Client: What is the target, and where does the antibody sit?

Consultant: It is a ribosomal protein eL8/eL30/eS12/Gadd45 domain-containing protein from Pleistophoridae. The site mainly spans an N-terminal loop, a helix near the C-terminus and the loop before that helix. All structures and binding outcomes here are model predictions, not assay measurements.

Client: Here are the starting sequences.

Target: MTEQVYAPIIDDTFTLKDAITQVLKISSSNNKLKCGIRQVTKTLLRSDAKMVFISKEIDDKYRAVVVGLSKKSGVPVVVIESGDELADMAQLGRTTLADVKKMPKCSAVAVTDFVKHSVGRTYIEQMMSKGKLGMVE

Antibody Fv: VH: EVQLEQSGAELMKPGASVKISCKATGYTSTFFYDEWIKQRPGHSLEWIGEISLNYGEAYYNEKVKGKVTFTADASSNTAYMQLSSLTSEDSAVYYCARTNLDSTYWGQGTTLTVSS VL: DIELTQSPATLSVTPGDSVSLSCRASQSVLIFLHWYQQKSHESPRLLIKYAKTLESGIPSRFSGSGSGTDFTLSINSVETEDFGVYFCQQLGDDQKTFGGGTKLDIK

Consultant: Numbering is sequential along each chain. HC and LC mark the antibody's heavy and light chains; residues without either label are the target's.

Client: HC Y33 in CDR-H1 rests against H117. What does HC Y33→Q do?

Consultant: It is predicted to diminish binding greatly. The model cannot place this mutant reliably, so its contacts are unknown. Glutamine may lack a flat ring needed here. The start remains the running best.

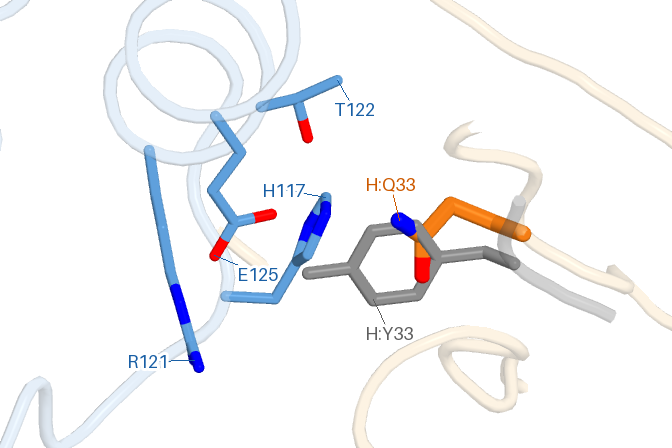
HC Y33→Q with target H117, R121, T122 and E125, showing the old side chain in gray, the new in orange and the target's residues in blue. Dashes in these pictures mark polar contacts in a single prediction; the discussion ignores those that don't recur across predictions.

Client: LC F32 in CDR-L1 touches F14 and V119. What about LC F32→N?

Consultant: This mutant is far less likely to bind, by the model, and is dropped. No dependable arrangement emerges, but small, polar asparagine is probably poor cover for that hydrophobic patch.

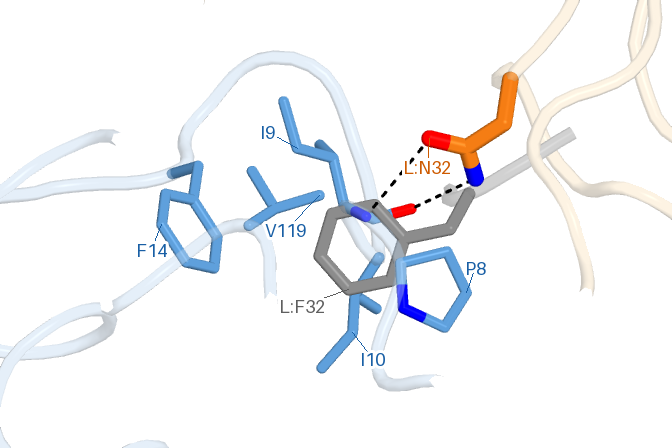
LC F32→N with target P8, I9, I10, F14 and V119.

Client: HC F31 touches E125, while LC D93 has no stable contact. How does HC F31→Y with LC D93→G fare?

Consultant: Predicted affinity is higher, making this the running best. The tyrosine reaches S129 as well as E125, and the glycine grazes H117. HC Y55 gains contact with K50 and a hydrogen bond to its backbone, although HC L101 loses a backbone hydrogen bond to Q126 and HC E57 nears the like-charged D113. A hydroxyl may suit the polar helix surface, but neither replacement can be credited alone.

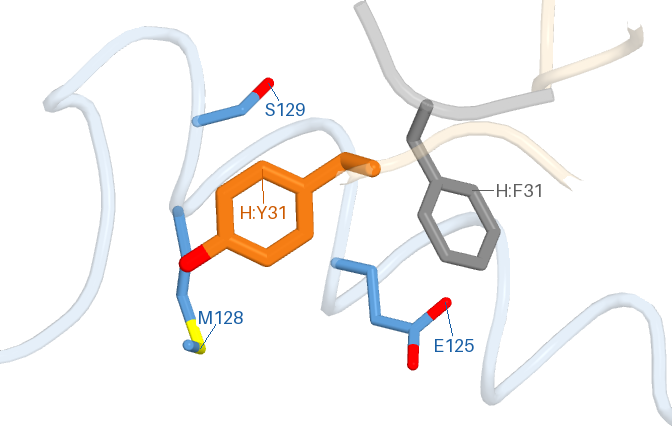
HC F31→Y with target E125, M128 and S129.

Client: HC T30 makes no lasting contact. What happens with HC T30→K?

Consultant: It is predicted to boost binding and joins the running best. The lysine makes no lasting contact either, so the contacts do not explain the gain.

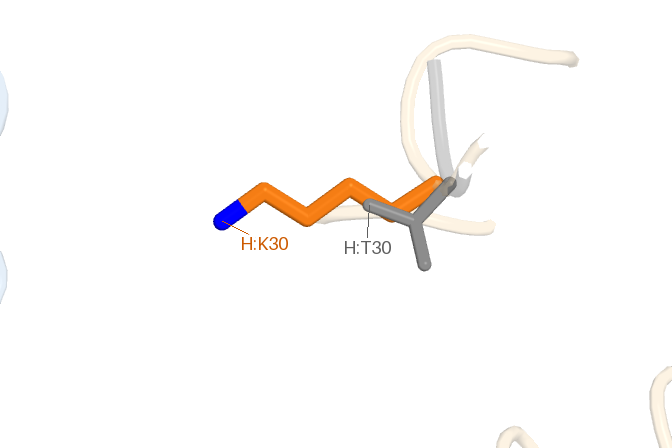
HC T30→K, with no target residue near enough to draw.

Client: HC E57 now forms salt bridges with K50 and R121, and LC I31 brushes I10 and T13. What of HC E57→D with LC I31→F?

Consultant: The pair is expected to help and becomes the running best. The shorter aspartate keeps only the R121 bridge, while the phenylalanine settles against I10, T13 and F14. HC Y33 takes over from HC Y55 in lying against R121. Fuller coverage of the N-terminal loop is a plausible reason, though the replacements are not separated.

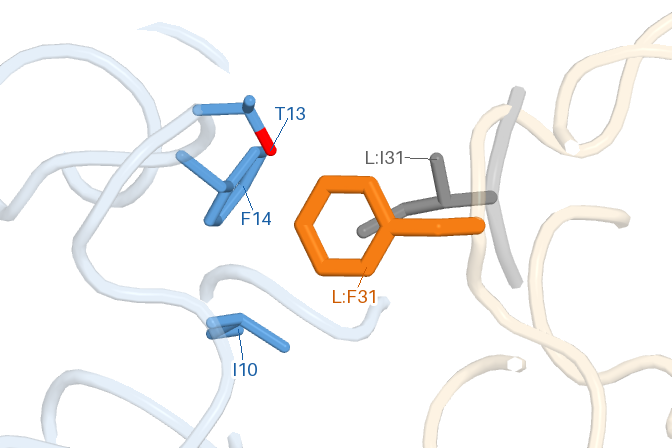
LC I31→F with target I10, T13 and F14.

Client: HC N100 in CDR-H3 hydrogen-bonds to Q126. What does HC N100→F do?

Consultant: Predicted affinity is much lower, so asparagine stays. The phenylalanine only skims Q126, and LC F31 loses T13. A bulky ring unable to make that hydrogen bond probably fits this polar spot poorly.

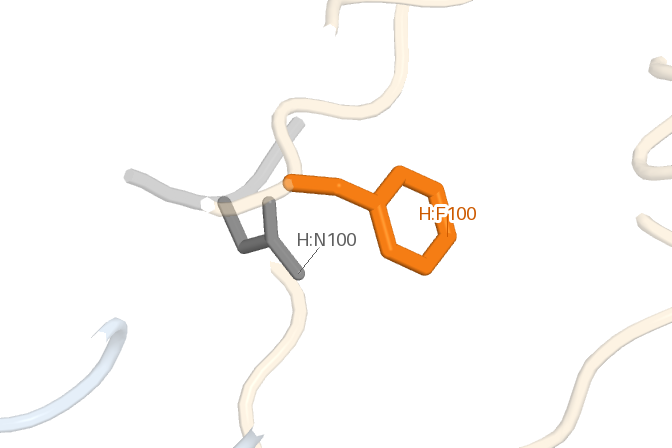
HC N100→F, with the old binder overlaid on the new pose and no target residue near enough to draw.

Client: HC Y59 in CDR-H2 lies against V115 and K116 and hydrogen-bonds to R121; LC G93 grazes H117. What about HC Y59→V with LC G93→V?

Consultant: Together they are expected to hurt, and neither is kept. HC V59 touches H117 instead, and LC V93 has no stable partner. HC Y33 and HC E50 gain H117, and HC N54 hydrogen-bonds to E125, but HC Y33 stops resting on R121 and E125, and HC S52 loses its hydrogen bond to R121. The thinner network around R121 may be the cost.

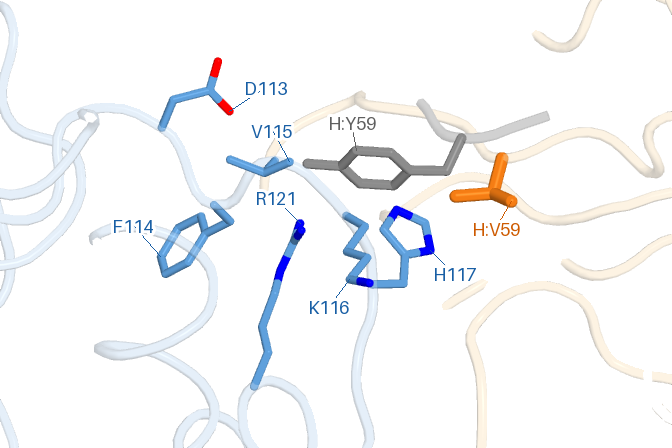
HC Y59→V with target D113, F114, V115, K116, H117 and R121.

Client: HC Y31 covers E125, M128 and S129, and HC Y59 again meets V115, K116 and R121. How about HC Y31→H with HC Y59→W?

Consultant: This mutant is less likely to bind, by the model, and is set aside. The histidine retains only S129; the tryptophan touches K116 and H117 without bonding to R121. HC Y33 also stops resting on E125, and LC F31 loses T13. Reduced contact with the helix, from either replacement, could explain it.

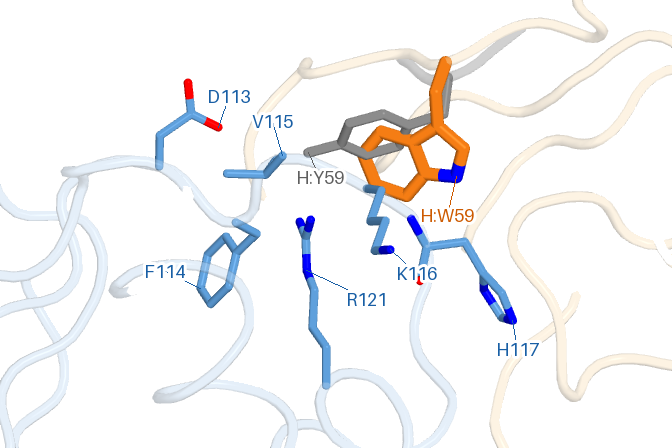
HC Y59→W with target D113, F114, V115, K116, H117 and R121.

Client: HC Y55 touches K50 and F114 and hydrogen-bonds to the K50 backbone. HC D102 touches Y6 and hydrogen-bonds to Q126. What of HC Y55→M with HC D102→S?

Consultant: Predicted affinity is about the same, so the running best stands. The methionine meets P76 and F114, while the serine meets I9 and keeps the Q126 bond. Hydrogen bonds from HC Y59 to R121 and HC N100 to Q126 disappear, as does LC F31's contact with T13. The new contacts may offset these losses.

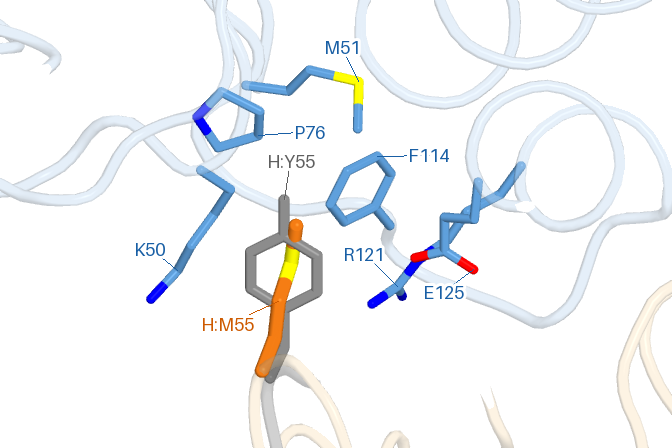
HC Y55→M with target K50, M51, P76, F114, R121 and E125.

Client: And HC Y55→F alone, at that same tyrosine beside K50 and F114?

Consultant: It is predicted to be harmless, but brings no gain and is not kept. The ring contacts K50, P76 and F114 without the backbone hydrogen bond, suggesting that nonpolar contact suffices here.

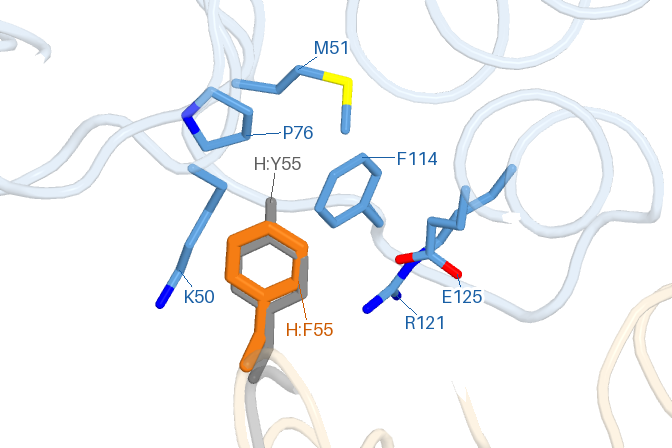
HC Y55→F with target K50, M51, P76, F114, R121 and E125.

Client: LC F31 covers I10, T13 and F14. What does LC F31→Y do?

Consultant: The mutant is about as likely to bind, by the model, and phenylalanine stays. The tyrosine trades I10 for D11 and keeps T13 and F14, so the hydroxyl apparently adds little.

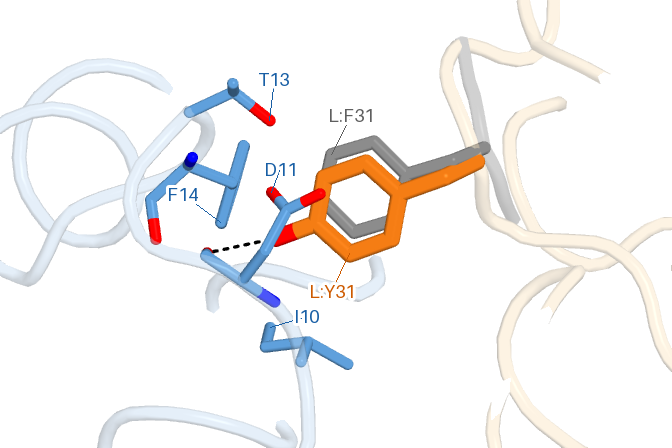
LC F31→Y with target I10, D11, T13 and F14.

Client: HC L101 sits against T122, Y123 and Q126, and LC G93 grazes H117. What about HC L101→W with LC G93→D?

Consultant: They are expected neither to help nor to hurt, and are not carried forward. The tryptophan adds I10 and V119, while the aspartate still only grazes H117. HC D102 gains a salt bridge to K130, and HC E50 and LC D94 gain H117. However, LC L91 loses its backbone hydrogen bond to H117, and LC D94 its salt bridge to K116. Gains and losses may cancel.

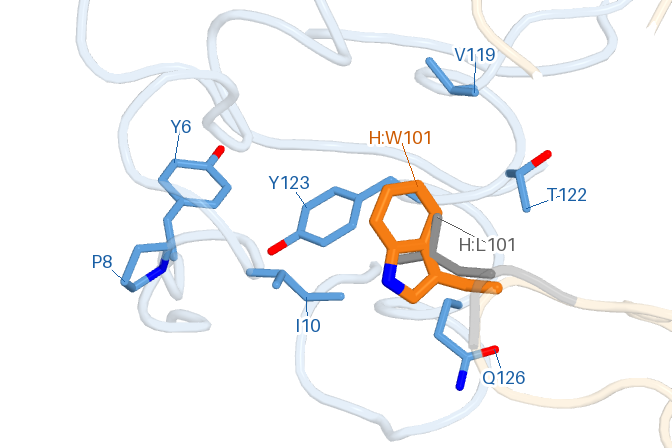
HC L101→W with target Y6, P8, I10, V119, T122, Y123 and Q126.

Client: HC Y33 now lies against and hydrogen-bonds to both R121 and E125; LC F31 covers I10, T13 and F14. How does HC Y33→H with LC F31→L fare?

Consultant: Predicted affinity is roughly unchanged, leaving the running best in place. The histidine rests on R121 and hydrogen-bonds to E125, the leucine keeps only I10, and HC Y59 loses its R121 bond. Histidine's polar ring may preserve something glutamine cannot.

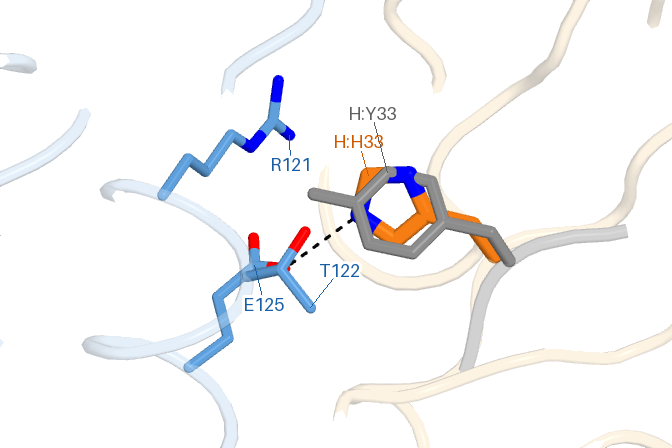
HC Y33→H with target R121, T122 and E125.

Client: HC S52 hydrogen-bonds to R121, and HC L101 meets T122, Y123 and Q126. What of HC S52→I with HC L101→F?

Consultant: The pair is predicted to be very harmful and is dropped. The isoleucine scarcely reaches R121, while the phenylalanine adds I9 and V119. HC Y33 rests on T122 instead of R121, HC Y55 loses K50, and HC D102 gains the K130 salt bridge. Since tryptophan seems tolerated at HC 101, losing the small, polar serine is the likelier cause, though no mutant isolates it.

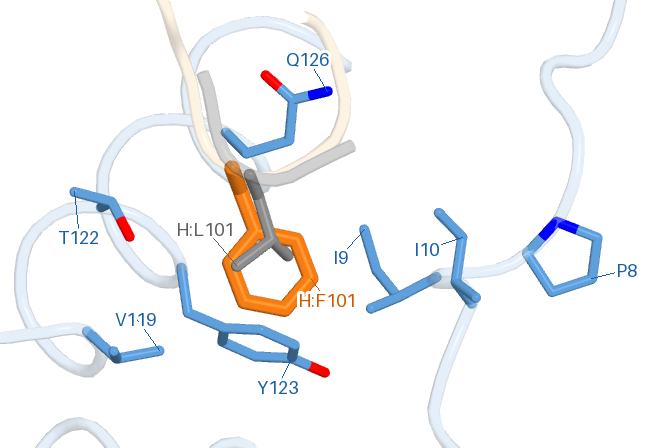
HC L101→F with target P8, I9, I10, V119, T122, Y123 and Q126.

Client: Which design is best overall?

Consultant: The one carrying HC T30→K, HC F31→Y, HC E57→D, LC I31→F and LC D93→G. Its predicted affinity is far higher than the start's, and its interface is confidently modelled.

Its sequence: VH: EVQLEQSGAELMKPGASVKISCKATGYTSKYFYDEWIKQRPGHSLEWIGEISLNYGDAYYNEKVKGKVTFTADASSNTAYMQLSSLTSEDSAVYYCARTNLDSTYWGQGTTLTVSS VL: DIELTQSPATLSVTPGDSVSLSCRASQSVLFFLHWYQQKSHESPRLLIKYAKTLESGIPSRFSGSGSGTDFTLSINSVETEDFGVYFCQQLGGDQKTFGGGTKLDIK

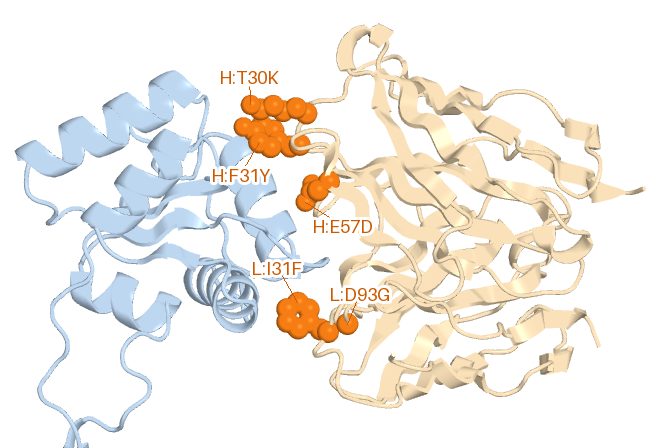
The whole final complex, with the target pale blue, the binder pale orange and side chains that differ from the start as orange spheres.

Client: What does this target want from a binder?

Consultant: Along the helix, the predictions favor polar partners: small HC S52, acidic HC D57 and HC Y59 around R121, a hydrogen-bonding ring at HC 33 for R121 and E125, and HC N100 for Q126. They also favor tyrosine at HC 31 over E125, M128 and S129.

Elsewhere they favor nonpolar cover: an aromatic ring at LC 32 against F14 and V119, and sizeable hydrophobic or aromatic side chains at LC 31, HC 55 and HC 101, where the exact choice seems flexible.

They argue against swapping the rings at HC 33 or LC 32 for amides, or putting a bulky hydrophobe at HC 100. Less certainly, since the evidence comes from paired replacements, they discourage isoleucine at HC 52 and valine or tryptophan at HC 59.